An antibody Fv against methylmalonyl-CoA epimerase

The surface this antibody covered was a charged helix, an exposed strand edge and the loop between them, with the target's C-terminal tail off to one side. The target was methylmalonyl-CoA epimerase from an Acidobacteriota bacterium. Every structure and outcome here was predicted by computation, and none was tested at the bench.

Target sequence: MIRALDHVAVAVRRMEERLAFWETLGLRCAETRQVASEGVKVGFLPVAGVRLELLEPTGADSPVAKFLGRRGEGIHHLCLRVDSVAAAVRDLERRGVRIVGGIRDGADGAPITFLHPRDAGGVLIELTEAPAPASGSPQGTRRLAKP

Starting heavy and light chains: VH: QVQLQESGPGLVAPSQSLSITCTVSGFSLTTYGVNWVRQPPGKGLEWLGMILSGGVTTYNSALKSRLSISKDNSKSQVFLKMNSLHTDDTARYYCAREFWYSFDYWGQGTTVTVSS VL: DIVLTQSPASLSASVGETVTITCRASGNIGINLAWYQQKQGKSPQLLVYYASILVDGVPSRFSGSGSGTQYSLKINSLQPDDFGSYYCQHGSQTTTFGGGTKLEIK

A model of the two together, with the target as the first chain:
């Protein structure tokens, strides 16, 4: 079922300020993306075949803004890669695992869902489908020269 | 839409300094890094250095003593300075946007000729 | 520092042929390798990054492969627009380019 760790997401107040720190460790932001459906700007920082994702809220309504208000900056969730989110949801619900928010499109357009953090001892877990290359780069939605 | 454009002096005398400005649009220097690359006439590509979104710079080790890269985020500008020019520094100079350890958007480049 | 060695340095081929350009790294760079095409008088254009991920809009007759120290760019069924120079590139804390491969019409 689980194929890989896809990413670790970190809630940040201001991406520019946090990027200065991560750059001193030798990391860099490879790309940023607005994810309107989640109310965030996402910075992608590759780390040896997985990635960090910095999540900056785009407005006060963002779930990440609410997280920051309650918890401050810190690890927001882990994302695990599966072959099929729909199949994983069916199997996990059968086993009594609580799915939160149904299945929806993630930052790269692939299906995602979340597992209720109570079942994982307070850790929010995302599942994503479309197995990306080991580099962690989203596919099929990227434009370069344009348009 | 993403664009980068280089502006430089054209002709520079040996032993002087080169200053080139890269003006960017369609993205923020606070979230993307910018790289400098040059190409001498009829030759290959040579990376000069970069400035990351948080301001960290790295340089080609062979040229590091002569190079300085800086930026002004509010003006959307990145600056390349190279000191102690030689005729071998004659090249087309490009700036390019960082993307997954590669360069997805390039300026059209500006030619700098170092000649007495 | 990593050195990238491209081969061949130049190559003549006919429209419709399949060609392969290689890039060898002096040490293990994993999949962190990109390929660029540069047409005469133009800026380079990114074709492939992370060894094998094709940039949107690049024709599917281009493909990249390899890992570790050996990498290839394959161009199936050459078209007239494919002639030009090709460069491999590795990025880490610093960046380096291969020496280039010039692809000419036979």
């Amino acid at each position: 079922m689980i194929r890989a760790l896809d990413h670790v997401a970190v809630a940040v107040r201001r991406m520019e300020e946090r990027l200065a720190f991560w750059e001193t460790l030798g990391l860099r932001c490879a790309e940023t993306r607005q994810v309107a459906s989640e109310g965030v700007k996402v910075g992608f920082l590759p780390v040896a075949g997985v990635r960090l994702e910095l999540l900056e809220p785009t407005g006060a309504d963002s779930p990440v803004a609410k997280f920051l208000g309650r918890r401050g900056e810190g690890i927001h969730h882990l994302c695990l890669r599966v072959d099929s989110v729909a199949a994983a949801v069916r199997d996990l619900e059968r086993r009594g695992v609580r799915i939160v928010g149904g299945i929806r499109d993630g930052a790269d357009g692939a299906p995602i869902t979340f597992l209720h953090p109570r079942d994982a001892g307070g850790v929010l877990i995302e599942l994503t489908e479309a197995p990306a290359p080991a580099s962690g780069s989203p596919q099929g939605t990227r434009r370069l020269a344009k348009p | 839409q993403v664009q980068l454009q280089e502006s430089g002096p054209g002709l520079v005398a040996p032993s002087q300094s080169l200053s080139i400005t890269c003006t960017v649009s369609g993205f923020s220097l606070t979230t993307y890094g910018v790289n400098w690359v040059r190409q001498p006439p009829g030759k290959g590509l040579e990376w000069l250095g970069m400035i990351l979104s948080g301001g960290v710079t790295t340089y080609n080790s062979a040229l590091k003593s002569r190079l300085s890269i800086s930026k002004d985020n509010s003006k959307s500008q990145v600056f390349l300075k190279m000191n102690s020019l030689h005729t071998d520094d004659t090249a087309r100079y490009y700036c390019a946007r960082e993307f997954w350890y590669s360069f997805d958007y390039w300026g059209q480049g500006t030619t700098v000729t170092v000649s007495s | 520092d990593i050195v990238l060695t491209q081969s061949p340095a130049s190559l003549s081929a006919s429209v419709g042929e399949t060609v392969t350009i290689t890039c060898r790294a002096s040490g293990n760079i994993g999949i962190n390798l990109a390929w660029y095409q540069q047409k005469q008088g133009k800026s380079p254009q990114l074709l492939v990054y992370y060894a094998s991920i094709l940039v949107d809009g690049v024709p599917s007759r281009f493909s990249g492969s390899g890992s570790g120290t050996q990498y290839s760019l394959k161009i199936n069924s050459l078209q007239p627009d494919d002639f030009g120079s090709y460069y491999c590139q590795h990025g880490s804390q610093t960046t380096t380019f291969g020496g280039g491969t010039k692809l000419e019409i036979k």

Residues are numbered sequentially along each chain, and antibody residues are marked heavy or light. At the start, heavy CDR-H1 and CDR-H2 lay against target Glu16 and Glu23 on the helix, while CDR-H1 and CDR-H3 met the strand from target Ala30 to Thr32. Both chains converged on target Arg28 in the loop. Each trial was built on, and compared with, the best design so far: the incumbent.

Trial 1. We began with heavy Thr30Tyr + light Val55Ile. The threonine, in CDR-H1, rested against target Glu16; the valine, in CDR-L2, had no lasting contact. The pair scored above the starting design and became the incumbent. Heavy Tyr30 still lay on target Glu16, and light Ile55 grazed target Arg143. Larger side chains may have covered more surface, though the gain could not be assigned to either mutation.

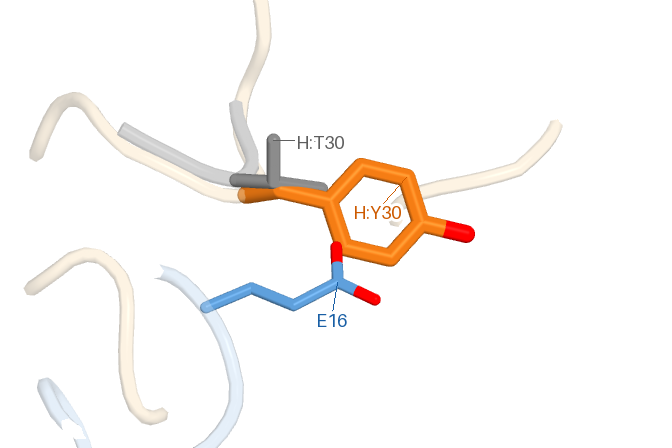
Heavy Thr30Tyr beside target Glu16, with the old side chain gray, the new one orange and target residues blue, as in all the close-ups. In every panel, a dashed line is a polar contact in that particular model; the text follows the consensus of the predictions, so the two can differ.

Trial 2. Next came heavy Leu52Gly + light Ile31Val. The leucine, in CDR-H2, lay across target Glu23 and Arg28, while the CDR-L1 isoleucine had no regular partner. This design scored below the incumbent. Heavy Gly52 only brushed target Glu23, light Val31 stayed clear, and the antibody shifted, with light Gln93 moving its hydrogen bond from target Gly26 to Arg28. Charged side chains have nonpolar stems, and uncovering two of them was the likely cost.

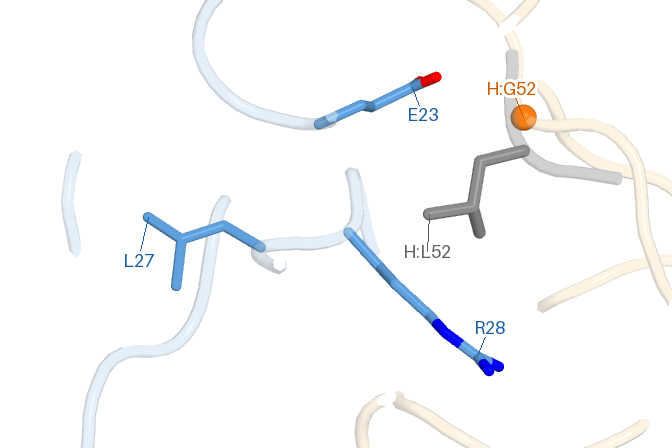
Heavy Leu52Gly with target Glu23, Leu27 and Arg28.

Trial 3. In heavy Thr31Ile + heavy Val56Ile, the CDR-H1 threonine had touched target Thr32 and the CDR-H2 valine target Glu23. The result scored above the incumbent, and both mutations were kept. Heavy Ile31 now nestled against target Met15, Glu16 and Leu19, while heavy Ile56 stayed on target Glu23; light Gln93 lost its bond to target Gly26. Reaching the helix's hydrophobic patch plausibly helped, but neither mutation was tested alone.

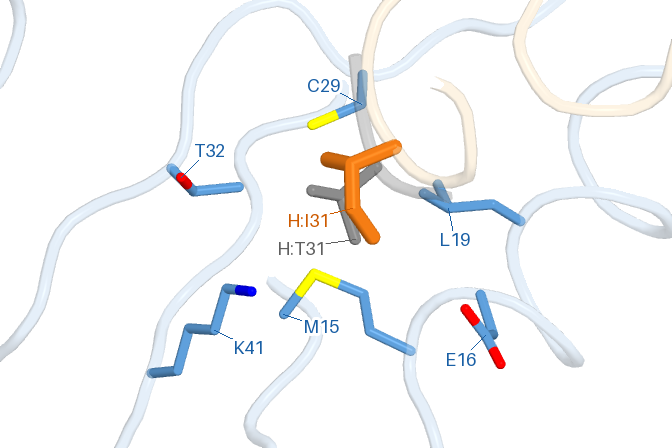
Heavy Thr31Ile among target Met15, Glu16, Leu19, Cys29, Thr32 and Lys41.

Trial 4. Heavy Leu52His + heavy Tyr101Glu changed two neighbours of target Arg28. The leucine also touched target Glu23, and the CDR-H3 tyrosine target Pro46. The design scored far below the incumbent. Heavy His52 retained only target Arg28, heavy Glu101 scarcely reached that arginine, and heavy Ile31 left target Met15. Polar replacements probably loosened the packing, and the added negative charge produced no salt bridge.

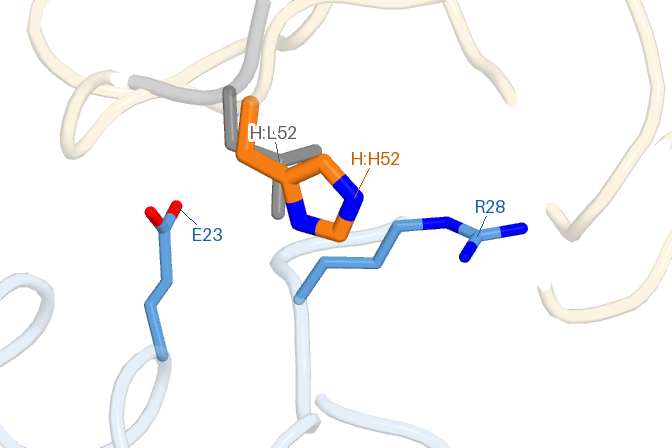
Heavy Leu52His with target Glu23 and Arg28.

Trial 5. The mutations were heavy Tyr101Ile + light Tyr50Arg. The heavy tyrosine lay on target Arg28 and Pro46, and the light one, in CDR-L2, skimmed that same proline. Together they scored well below the incumbent. The antibody moved, heavy Ile101 held only target Arg28, and light Arg50 found no stable partner. Removing both rings from the proline may have hurt, as may adding positive charge near an arginine-rich surface.

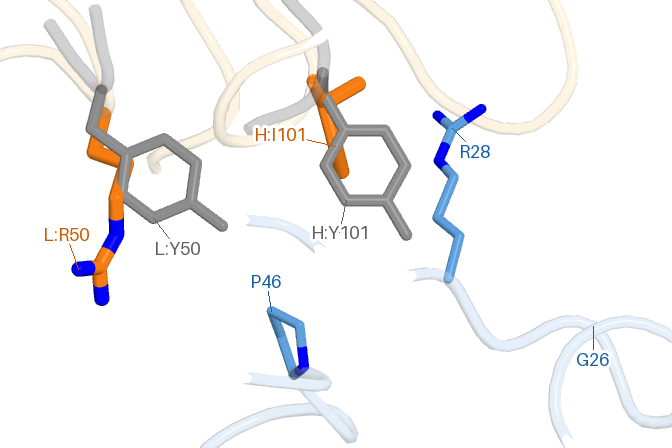
Heavy Tyr101Ile + light Tyr50Arg with target Gly26, Arg28 and Pro46.

Trial 6. Heavy Tyr32Pro + light Ile55Val followed. The CDR-H1 tyrosine lay against target Glu31 and hydrogen-bonded to target Thr32, including its backbone; the isoleucine by now leaned on target Arg143. This pair scored far below the incumbent. Heavy Pro32 lost steady contact and light Val55 merely grazed the arginine. The antibody shifted and picked up contacts with target Thr24, Gly26 and Thr32 elsewhere. Proline cannot supply tyrosine's reach or hydroxyl and also constrains the loop, making it the likelier culprit.

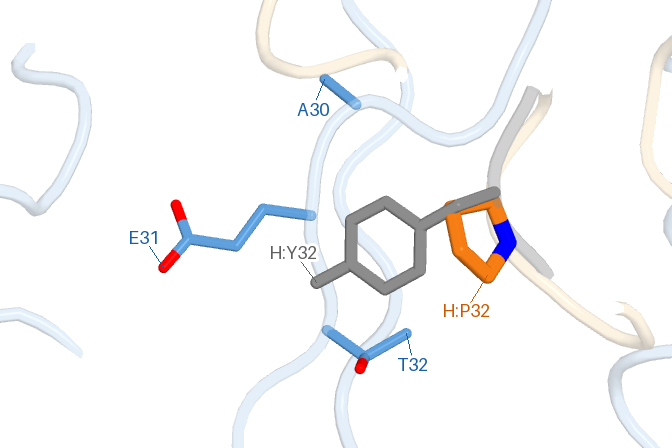
Heavy Tyr32Pro beside target Ala30, Glu31 and Thr32.

Trial 7. Heavy Asp104Ala stood alone. This CDR-H3 aspartate lay against target Arg143, in the tail, and formed a salt bridge with it. The mutant scored above the incumbent and replaced it. Heavy Ala104 made no lasting contact, but the antibody resettled and light Gln93 regained its bond to the target Gly26 backbone. The contacts did not fully explain the gain; perhaps the bridge had held the antibody in a less favourable position.

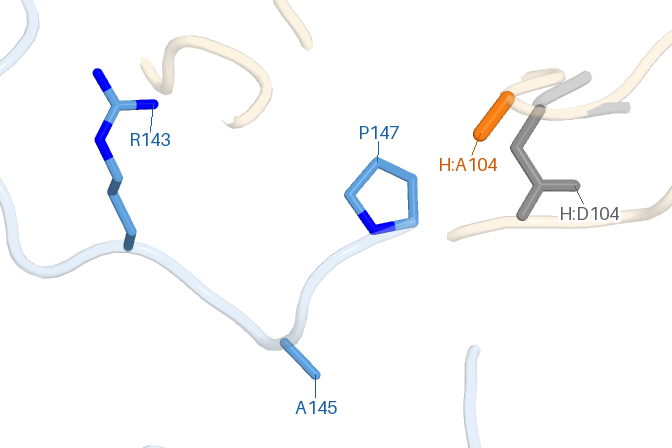
Heavy Asp104Ala near target Arg143, Ala145 and Pro147.

Trial 8. Then came heavy Phe99His + light Leu54Ile. The CDR-H3 phenylalanine rested on target Glu31, and the CDR-L2 leucine had no consistent contact. The design scored about level with the incumbent, which stayed. In a shifted pose, heavy His99 still met target Glu31 and light Ile54 brushed target Arg142. One flat ring could apparently stand in for another.

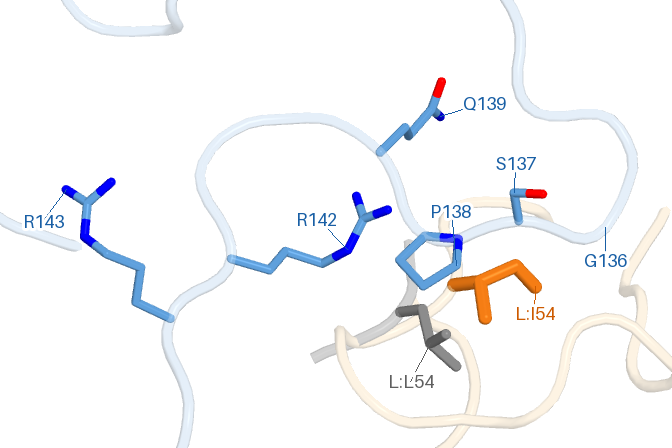
Light Leu54Ile near target Gly136, Ser137, Pro138, Gln139, Arg142 and Arg143.

Trial 9. Heavy Glu98Ile replaced a CDR-H3 glutamate that lay against target Arg28 and formed a salt bridge with it. The mutant scored far below the incumbent. Isoleucine still touched the arginine but could not pair with its charge. The antibody shifted, heavy Met50 left target Arg28, and heavy Phe99 left target Glu31. Because this mutation came alone, it argued strongly for an acidic partner at this central position.

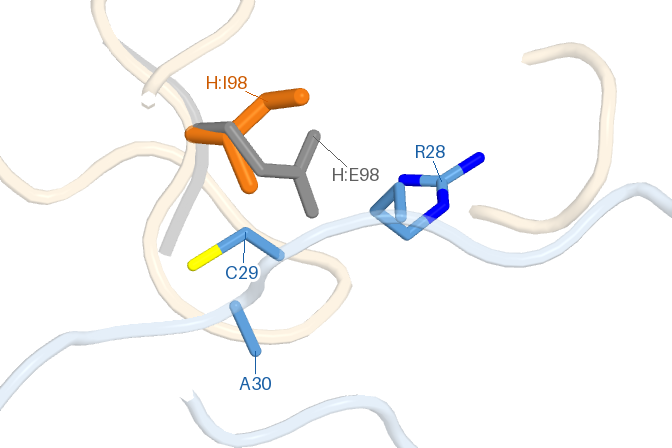
Heavy Glu98Ile with target Arg28, Cys29 and Ala30, the old binder laid onto the new pose.

Trial 10. Light Ile55Phe altered a residue that, in the current incumbent, no longer touched the target steadily. It scored much the same, and the isoleucine remained. The phenylalanine made no lasting contact either, so its extra bulk presumably had nothing to act on.

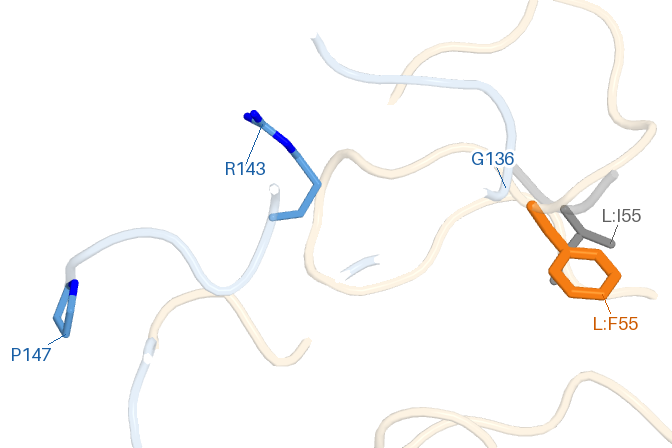
Light Ile55Phe near target Gly136, Arg143 and Pro147.

Trial 11. Heavy Thr58Gly + heavy Tyr101Glu involved a CDR-H2 threonine with no regular partner and the tyrosine on target Arg28 and Pro46. The pair scored on a par with the incumbent and was not kept. Heavy Gly58 stayed clear, and heavy Glu101 only skimmed the tyrosine's partners. As the antibody moved, heavy Met50 and Phe99 lost contacts, while light Tyr49 and Ile53 met target Pro138, the latter also target Ser137. These tail contacts may have compensated. The result cast suspicion on heavy His52 in trial 4, although the incumbent had since changed.

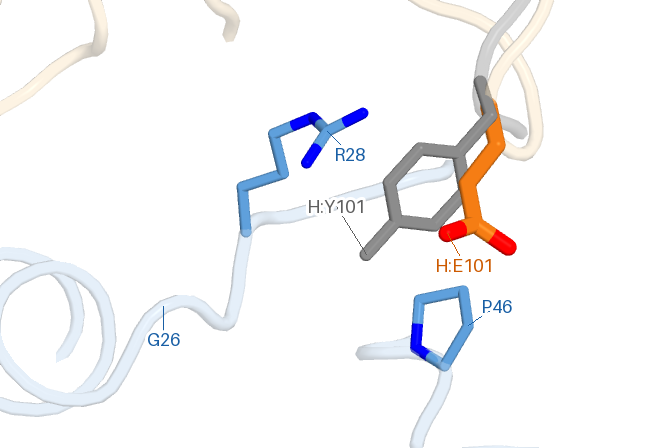
Heavy Tyr101Glu with target Gly26, Arg28 and Pro46.

Trial 12. In heavy Tyr30Asn + light Ser92Gly, the tyrosine had lain on target Glu16, and the CDR-L3 serine had hydrogen-bonded to target Arg28 through its backbone. The design scored neither clearly above nor below the incumbent, which remained. Heavy Asn30 kept the contact and added a hydrogen bond; light Gly92 preserved the backbone bond, which needs no side chain. The pose shifted and heavy Phe99 left target Glu31. Neither original side chain seemed essential.

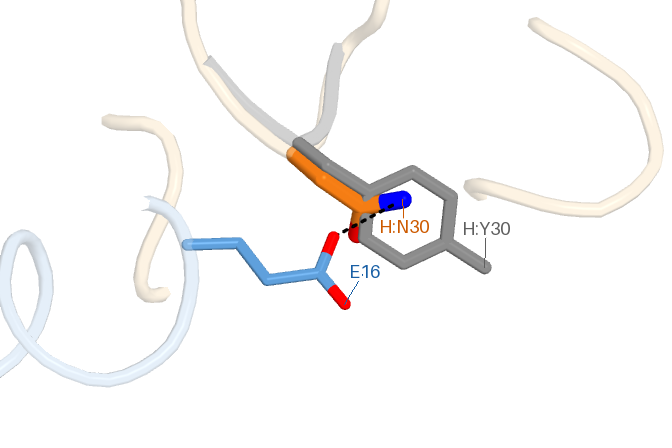
Heavy Tyr30Asn beside target Glu16.

Trial 13. Heavy Tyr32Leu + heavy Glu98Met replaced the tyrosine that lay on target Glu31 and bonded to Thr32, along with the glutamate paired with target Arg28. This combination scored far below the incumbent. Heavy Leu32 touched target Cys29 instead, and heavy Met98 met the arginine without a salt bridge. Heavy Arg97 gained a bridge to target Glu31, but heavy Trp100 lost its hydrogen bond there, and heavy Ile31 and Leu52 each lost a contact. Nonpolar bulk apparently could not replace the polar interactions, though the two effects were not separated.

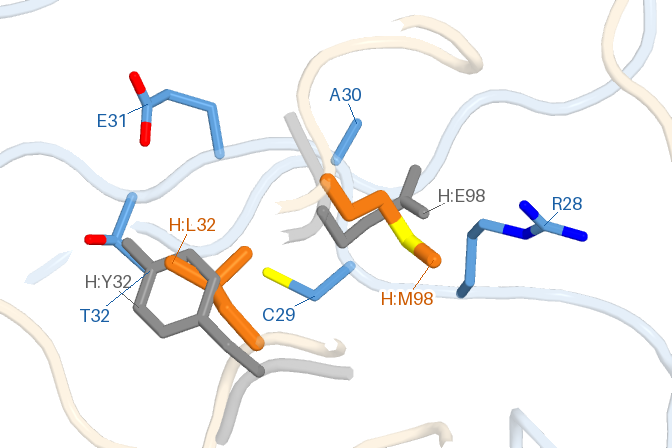
Heavy Tyr32Leu + heavy Glu98Met with target Arg28, Cys29, Ala30, Glu31 and Thr32.

Trial 14. Light Asp56Glu lengthened a CDR-L2 side chain that formed a salt bridge with target Arg143. It scored about even with the incumbent and was set aside. The antibody shifted, and the glutamate gave up the bridge, only brushing target Leu144 and Lys146. That peripheral charge pair probably contributed little.

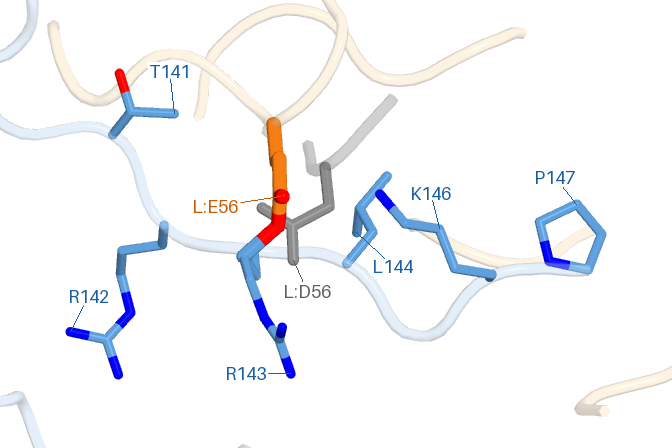
Light Asp56Glu beside the target tail, showing Thr141, Arg142, Arg143, Leu144, Lys146 and Pro147.

Trial 15. Heavy Tyr101Asp + light Leu54Ala changed the tyrosine on target Arg28 and Pro46 and a leucine with no steady contact. The design scored roughly level, leaving the incumbent in place. Heavy Asp101 formed a salt bridge with target Arg28, and light Ala54 grazed target Arg143. Meanwhile heavy Met50 and Phe99 lost their contacts, so the new charge pair may simply have offset lost packing.

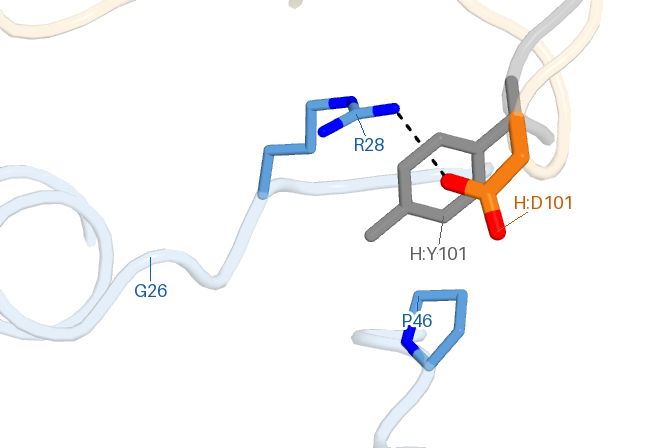
Heavy Tyr101Asp with target Gly26, Arg28 and Pro46.

Trial 16. Heavy Tyr32Arg + heavy Ile56Leu altered the tyrosine on target Glu31 and Thr32 and an isoleucine that now covered target Glu23 and Thr24. The pair scored a long way below the incumbent. Heavy Arg32 still touched target Glu31 but hydrogen-bonded to the backbone of target Ala30 instead of Thr32. Heavy Leu56 kept only target Glu23, the antibody shifted, and heavy Ile31 left target Cys29. Losing the bonds to target Thr32 was the likely cause, as with proline and leucine, although each replacement came with a second mutation.

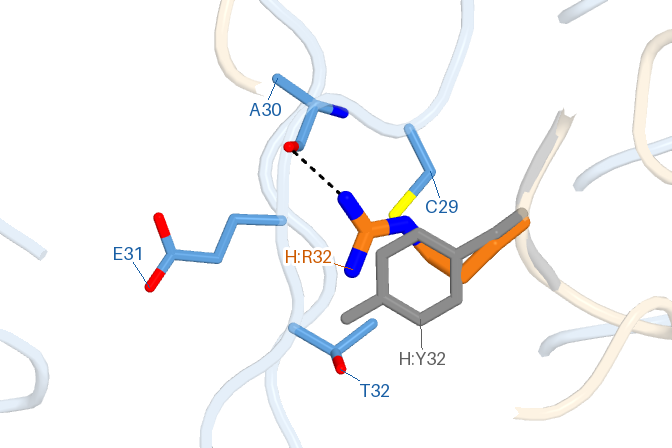
Heavy Tyr32Arg along target Cys29, Ala30, Glu31 and Thr32.

The best design was therefore the one from trial 7, carrying heavy Thr30Tyr + Thr31Ile + Val56Ile + Asp104Ala and light Val55Ile. It scored far above the start, and its interface was predicted with confidence.

Final heavy and light chains: VH: QVQLQESGPGLVAPSQSLSITCTVSGFSLYIYGVNWVRQPPGKGLEWLGMILSGGITTYNSALKSRLSISKDNSKSQVFLKMNSLHTDDTARYYCAREFWYSFAYWGQGTTVTVSS VL: DIVLTQSPASLSASVGETVTITCRASGNIGINLAWYQQKQGKSPQLLVYYASILIDGVPSRFSGSGSGTQYSLKINSLQPDDFGSYYCQHGSQTTTFGGGTKLEIK

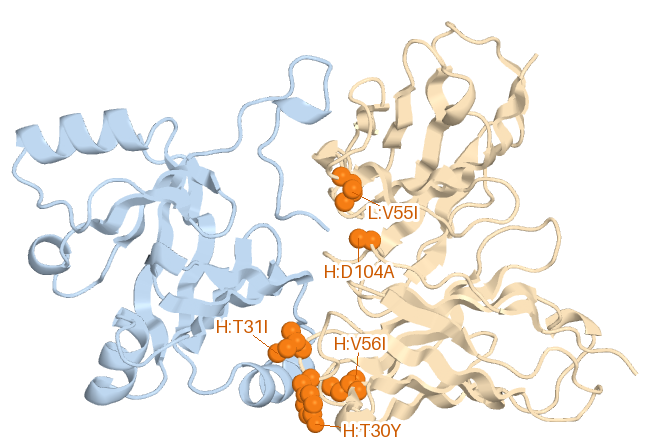
The whole final complex, with the target pale blue, the binder pale orange and side chains that differ from the start as orange spheres.

So what did this target want? Around target Arg28, the predictions favored glutamate at heavy 98 and leucine at heavy 52, spanning to target Glu23. Along the strand, they favored tyrosine at heavy 32, hydrogen-bonded to target Thr32. On the helix, they favored isoleucines at heavy 31 and 56, judged as a pair, the first reaching target Met15 and Leu19. Heavy Trp100, against target Ala30, Glu31, Phe44 and Pro46, and heavy Ser53 and Gly54, bonded to target Glu23, also carried the modelled interface but were never varied.

There was latitude at heavy 30 and 99 and in light CDR-L2 at positions 54 to 56, and heavy 101 could accept an acidic residue in some combinations. The predictions argued against making heavy 98 nonpolar, replacing heavy Tyr32, or putting glycine or histidine at heavy 52. They gave little reason to pursue salt bridges to the target's tail, and at heavy 104 they preferred a small, uncharged alanine.